# A minibinder at a tyrosine-centred site on Campylobacter beta-lactamase

A tyrosine stood at the heart of this site, presenting its aromatic ring from a helix of the target, a beta-lactamase from Campylobacter. The binder was a helical miniprotein of 63 residues.

Target sequence: MKKILVLATALFALNAMANENLDKANELYAKKNFNEAYLAFNKACGEGEKKACTMNAIMLFNGDGVAKDRAQAEKIFTKMCDENEGMACEKLGEMTAYGLIKDKDDNEAKSEEKAKALFKKACDNGYKPACDFVTK

Starting binder: MSEEEKRKAAEREAIELAQKYASQGGLTRAEKREIRQKIADLVNNYGFDSKVKALIYNLLKQN

The two are predicted to dock like this:
Amino acid sequence: MKKILVLATALFALNAMANENLDKANELYAKKNFNEAYLAFNKACGEGEKKACTMNAIMLFNGDGVAKDRAQAEKIFTKMCDENEGMACEKLGEMTAYGLIKDKDDNEAKSEEKAKALFKKACDNGYKPACDFVTK
Amino acid sequence: MSEEEKRKAAEREAIELAQKYASQGGLTRAEKREIRQKIADLVNNYGFDSKVKALIYNLLKQN
């Protein structure tokens, strides 16, 4: 009983710290302080905040404070989407829909089907902006 | 131009391109591909509003 209560209190405190680190990273990003934002997102990502991992990938995709690397960003988005991080699924869906993910088979019908599934997964996993992509 | 004004101008351009894509006005496959690439560049360079991105996506759908 006592050890379980202490563990629950420690887990609550760690979650609160991870949320504060994500908020700080988002503020730095919004102010275009990209070098510090990238480091802050990386720290929050290492502490288990999946949204911060996705934000690092967005920064790689755009080249915000780091060298642009869309291939690495796609790998991170794929991993985070597999772990049900909704924003990553939405970004992967956009990349698929706009032809940014290179495919030997340039098949628009298959790309549309994949993008639709990714947007639905993003919406279902709590990333509400992705719900605007789902057919009403 | 402010950053917001640049974004809104880019959004209008992307919507116009998506409408041209959707009109089926005799575009070749190569022309459609170029339009999609230009839209992707605008979307990715200007941080578009999510509702605008959804509108563009729905205009670009093949079926």

Every structure and binding outcome here was computed, and none came from experiment.

In the starting model, binder Ile39, Ala40 and Val43 on helix 2 and Leu60 on helix 3 gathered around the target's Tyr98. Binder Tyr57 covered a neighbouring hydrophobic patch, while salt bridges reached target Glu94, Asp106 and Asp132. Each mutant was made from the best design so far and compared with it.

## Glutamine 37 to isoleucine, serine 50 to tryptophan, isoleucine 56 to valine

With these mutations, the binder ranked far below the starting design in predicted binding. Binder Ser50 had rested against target Pro129, while Gln37 and Ile56 had grazed target Leu100 and Tyr98, respectively. Tryptophan may have been too bulky, but the mutant could not be placed reliably, leaving the cause open.

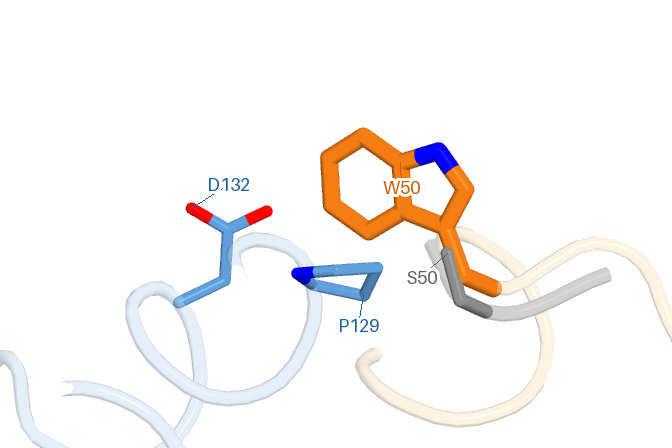
Serine 50 to tryptophan, with the old side chain in gray, the new in orange, and target Pro129 and Asp132 in blue. Only one of the repeated predictions is pictured each time, with dashes for its possible hydrogen bonds; the discussion ignores those that don't recur across predictions.

## Tyrosine 21 to tryptophan

Once tryptophan replaced tyrosine 21, the predicted interaction persisted essentially unaltered. On binder helix 1, the tyrosine had only brushed target Glu108, and tryptophan found no lasting partner, so little seemed to be at stake. The mutation was not kept.

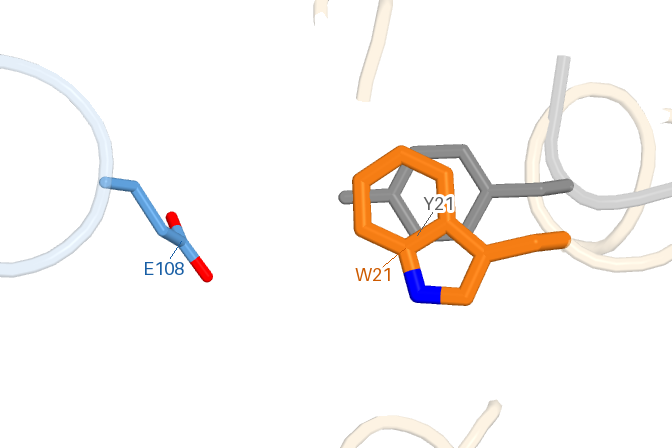
Tyrosine 21 to tryptophan, near target Glu108.

## Tyrosine 57 to lysine

Predicted affinity diminished greatly with lysine at position 57. The binder's tyrosine had lain against target Ala97, Phe119 and Phe133, and the mutant had no dependable bound arrangement. Burying a charge among nonpolar groups is costly, which probably explained the loss.

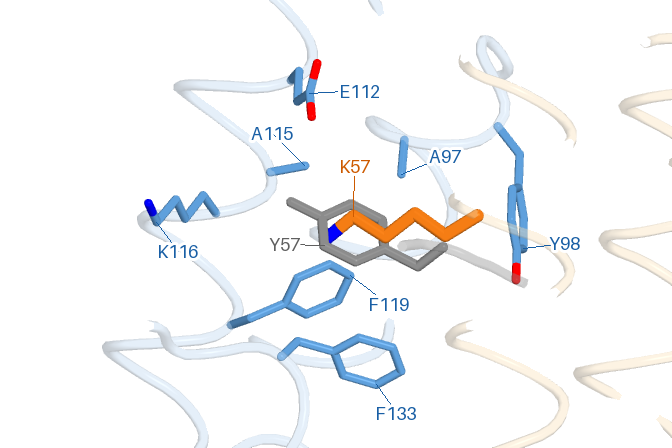
Tyrosine 57 to lysine, among target Ala97, Phe119 and Phe133.

## Tyrosine 57 to valine

For the valine 57 mutant, binding was expected to be on par with the starting design's. Valine preserved contact with target Ala97, Phe119 and Phe133 and also met Tyr98. The patch apparently needed nonpolar character more than an aromatic ring. The starting design remained in place.

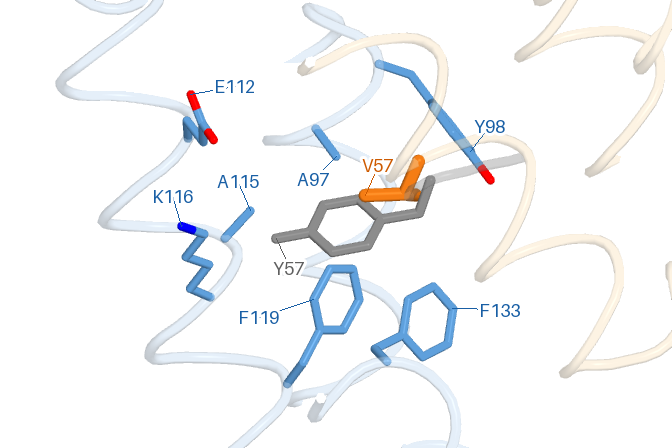
Tyrosine 57 to valine, with target Ala97, Tyr98, Phe119 and Phe133.

## Arginine 36 to lysine, asparagine 44 to serine

This double mutant in helix 2 gained predicted affinity and became the best design so far. Binder Arg36 had skimmed the surface, whereas lysine lay against target Tyr98 and hydrogen-bonded to the backbone of Ala97. Binder Ser44 retained asparagine's contact with target Phe61 and added a hydrogen bond to Asn62. Both shorter side chains seemed to position their polar groups better, though their contributions could not be separated.

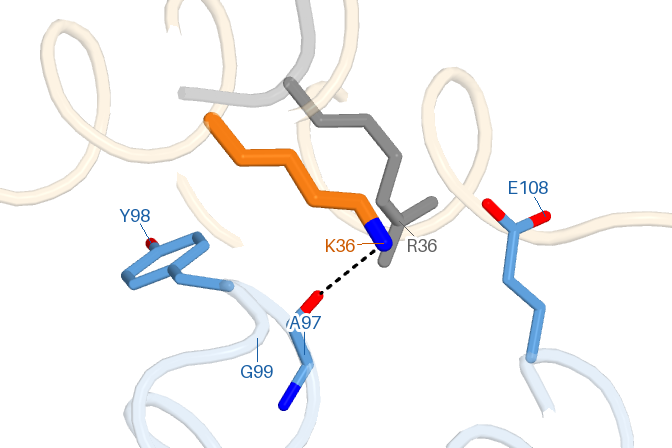
Arginine 36 to lysine, beside target Ala97, Tyr98, Gly99 and Glu108.

## Serine 44 to aspartate, lysine 53 to glutamate, glutamine 62 to tyrosine

With these mutations, predicted binding fell far below that of the best design so far, and no reliable complex emerged. Binder Lys53 had formed salt bridges with target Glu90 and Glu94, so reversing its charge plausibly caused repulsion. However, the hydrogen bonds from binder Ser44 to target Asn62 and from binder Gln62 to target Glu108 were also at risk.

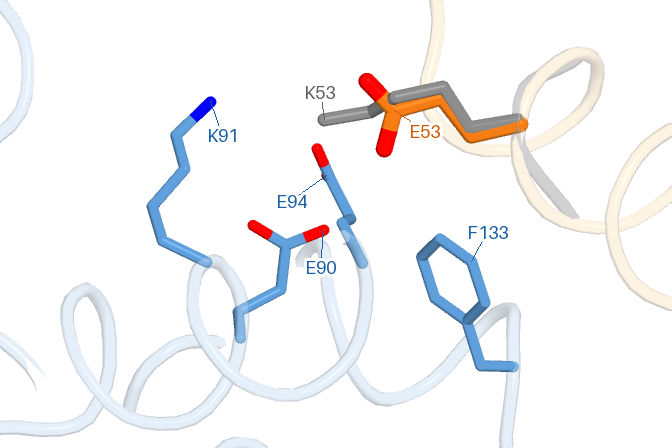
Lysine 53 to glutamate, laid onto the earlier design's pose, with target Glu90, Lys91, Glu94 and Phe133.

## Glutamine 37 to isoleucine, isoleucine 39 to tryptophan, tyrosine 57 to leucine

Once these mutations were introduced, the predicted interaction weakened sharply, and the binder's position became uncertain. Binder Ile39 had leaned on target Tyr98, where tryptophan may not have fitted. The tolerance of valine at binder position 57 made leucine a less obvious suspect, but no single cause was established.

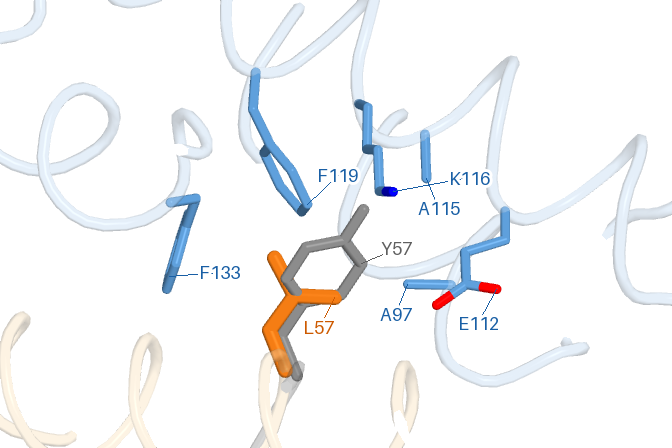
Tyrosine 57 to leucine, facing target Ala97, Phe119 and Phe133.

## Glutamate 3 to aspartate, tyrosine 57 to phenylalanine, asparagine 58 to glutamate

Predicted affinity improved with these mutations, and all were carried forward. Binder Phe57 held tyrosine's contacts with target Ala97, Phe119 and Phe133 and extended them to Ala115 and Lys116. Without the hydroxyl, the ring may have settled more comfortably into the patch. Binder Asp3, like the glutamate before it, only grazed target Lys32, and binder Glu58 came just within reach of target Lys136. The contacts pointed to phenylalanine, although it was never tested alone.

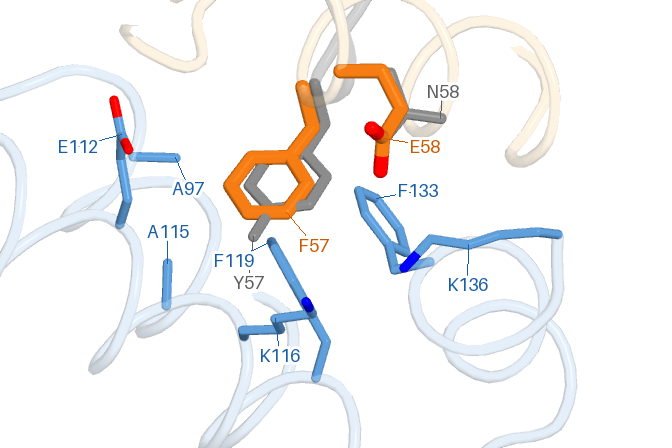
Tyrosine 57 to phenylalanine and asparagine 58 to glutamate, with target Ala97, Ala115, Lys116, Phe119, Phe133 and Lys136.

## Alanine 54 to tyrosine, glutamine 62 to tyrosine

For this double mutant, binding was expected to be much weaker than that of the best design so far. Binder Ala54 had sat against target Asp132 and Phe133, probably with little room for a ring. The other mutation removed the binder amide that hydrogen-bonded to target Glu108. Without a trustworthy model of the complex, either could have been responsible.

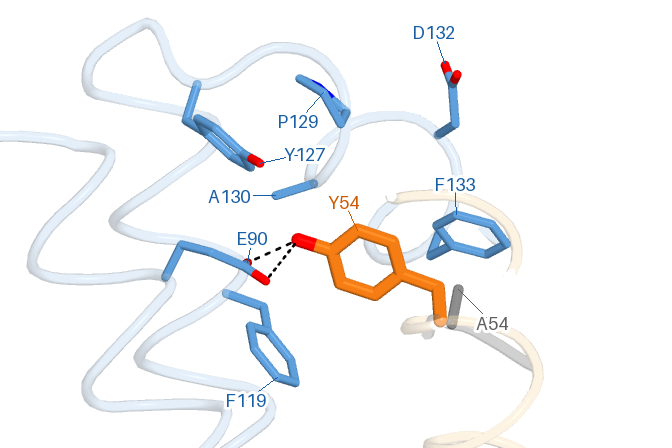
Alanine 54 to tyrosine, near target Pro129, Asp132 and Phe133.

## Aspartate 41 to asparagine, serine 50 to threonine

This double mutant lost predicted affinity. Binder Asp41 had formed a salt bridge with target Arg70, which neutral asparagine reduced to a hydrogen bond. Binder Thr50 touched target Pro129, Asp132 and Phe133 but lacked serine's hydrogen bond to Asp132. The broader packing apparently did not repay the weakened polar interactions.

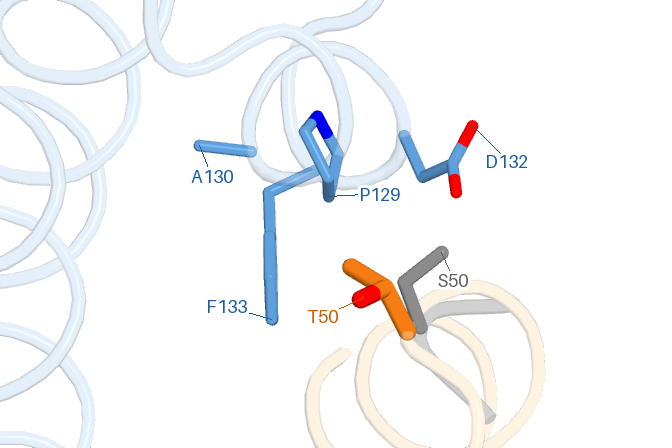
Serine 50 to threonine, beside target Pro129, Ala130, Asp132 and Phe133.

## Glutamine 37 to histidine

With histidine 37, the binder ranked above the best design so far in predicted binding, and the mutation was kept. On helix 2, glutamine had scarcely reached target Leu100. Histidine rested against that leucine and hydrogen-bonded to the backbone of target Gly99. Its ring, offering both a flat face and polar nitrogens, seemed well matched to this loop.

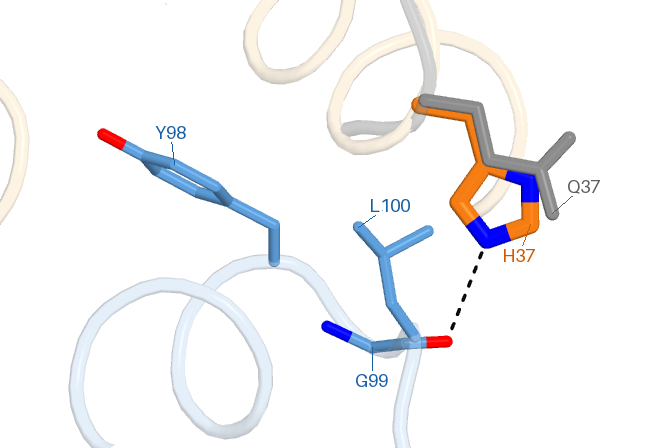
Glutamine 37 to histidine, with target Tyr98, Gly99 and Leu100.

## Serine 50 to glutamate

Once glutamate replaced serine 50, the predicted interaction weakened greatly. Contact with target Pro129 survived, but the hydrogen bond to target Asp132 vanished, as did binder Lys51's salt bridge to that residue. The new carboxylate lay near target Glu90 and Glu94, suggesting that repulsion had disturbed helix 3.

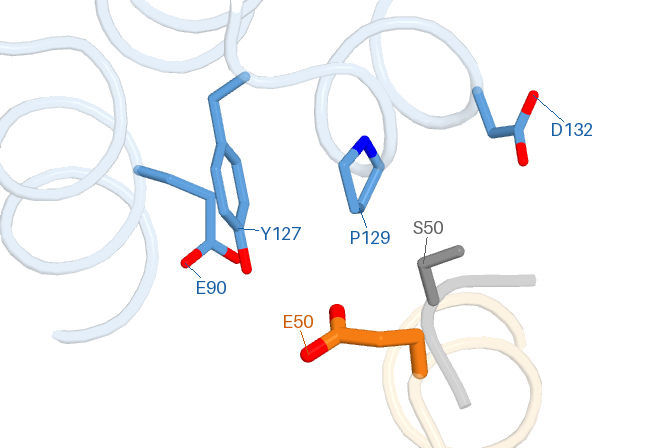
Serine 50 to glutamate, near target Glu90, Tyr127, Pro129 and Asp132.

## Alanine 40 to leucine, serine 50 to arginine, leucine 60 to alanine

Predicted affinity diminished steeply in this triple mutant. Binder Leu40 added target Phe61, Glu94 and Met95 to alanine's partners, Tyr98 and Leu100. Yet binder Ala60 hardly reached target Tyr98, which leucine had covered, and binder Arg50 lost the hydrogen bond to target Asp132. The binder's Lys51 salt bridge and His37 packing also disappeared. Together, these losses seemingly outweighed any benefit at position 40.

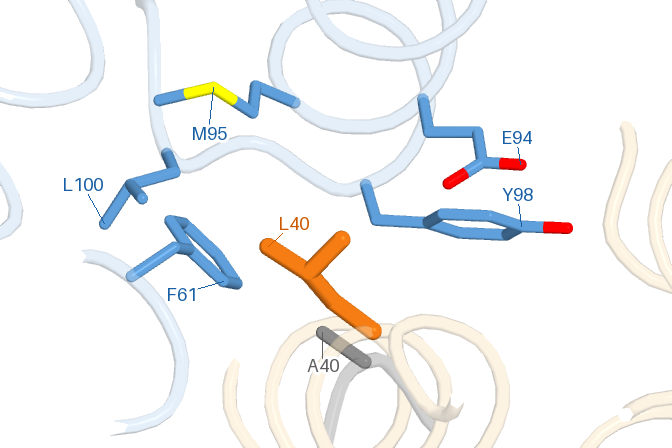
Alanine 40 to leucine, among target Phe61, Glu94, Met95, Tyr98 and Leu100.

## Lysine 53 to arginine

For the arginine 53 mutant, binding was expected to be weaker than that of the best design so far. Arginine maintained the salt bridges to target Glu90 and Glu94 but approached the positively charged target Lys91. On helix 2, binder Ala40 lost its packing against target Leu100, as did binder Val43 against target Tyr98. The larger group may have shifted the binder despite conserving charge.

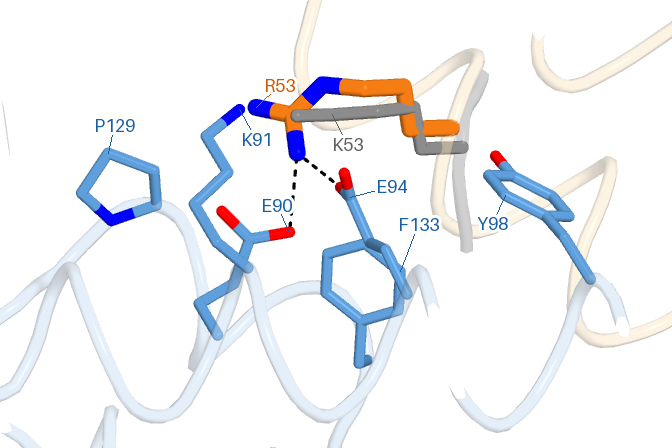
Lysine 53 to arginine, with target Glu90, Lys91, Glu94 and Phe133.

## Histidine 37 to glutamine, serine 44 to asparagine

This mutant, which restored two starting residues, lost a great deal of predicted affinity. Binder Gln37 lacked the hydrogen bond to target Gly99 and only brushed Leu100, while binder Asn44 still met target Phe61 but no longer bonded to Asn62. The result agreed with histidine's earlier benefit, although serine's share remained uncertain.

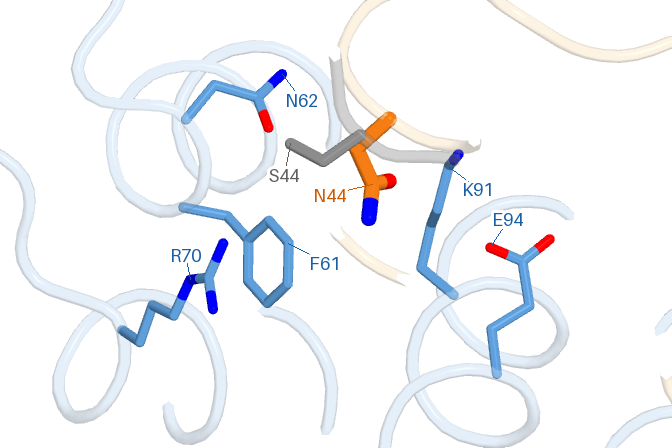
Serine 44 to asparagine, beside target Phe61, Asn62 and Arg70.

## Arginine 29 to asparagine, histidine 37 to leucine

With these mutations, the binder ranked below the best design so far in predicted binding. Binder Asn29 gave up arginine's salt bridge to target Asp106 and found no stable replacement. The side chain of binder Leu37 could not hydrogen-bond to target Gly99 and, although hydrophobic, made only glancing contact with Leu100. Either loss could have mattered.

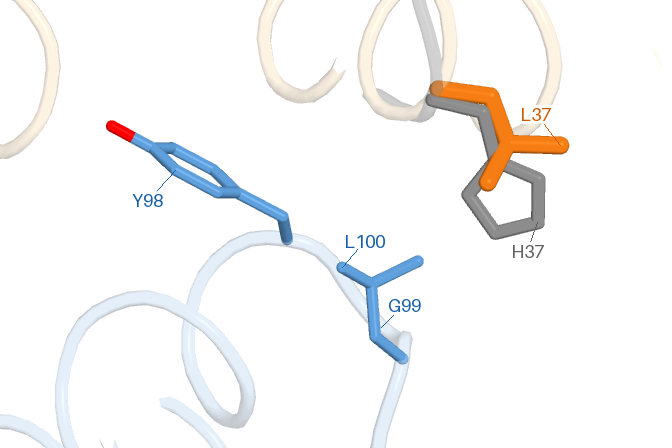
Histidine 37 to leucine, with target Tyr98, Gly99 and Leu100.

## The final design

The best design overall combined glutamate 3 to aspartate, arginine 36 to lysine, glutamine 37 to histidine, asparagine 44 to serine, tyrosine 57 to phenylalanine and asparagine 58 to glutamate. Its predicted binding was far better than the starting design's, and its interface was modelled with confidence.

Final binder: MSDEEKRKAAEREAIELAQKYASQGGLTRAEKREIKHKIADLVSNYGFDSKVKALIFELLKQN

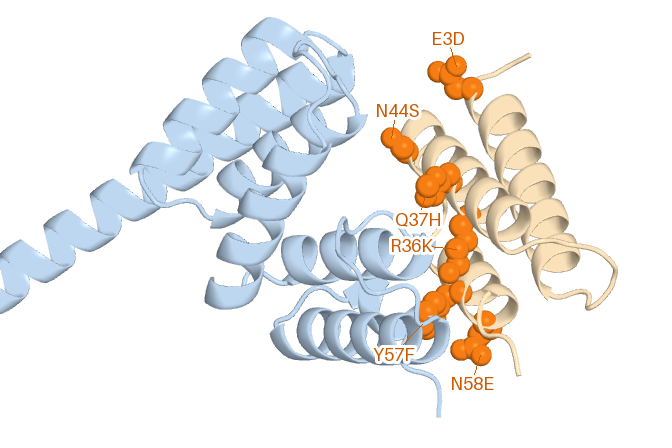
The final complex, with the target in pale blue, the binder in pale orange and the side chains that differ from the start as orange spheres.

## What the target wanted from a binder

The predictions favored a nonpolar centre, with binder Ile39, Ala40, Val43, Leu60 and Lys36's side chain around target Tyr98. Binder position 57 called for a hydrophobic residue against target Ala97, Phe119 and Phe133. Valine matched tyrosine there, and the best design carried phenylalanine.

Around this centre, they favored closely fitted polar groups. Histidine at binder position 37, facing target Gly99 and Leu100, was the only improvement shown by a single mutation. The preferred design also had serines at 44 and 50 bonding to target Asn62 and Asp132, and lysine at 53 bridging target Glu90 and Glu94. Binder Arg29, Asp41 and Lys51 paired with target Asp106, Arg70 and Asp132, respectively.

On the binder, the predictions argued most directly against lysine at 57, glutamate at 50 and arginine at 53. More tentatively, because the mutations came in groups, they disfavored bulky residues at 39, 50 and 54, a negative charge at 53, and the removal of the outlying salt bridges.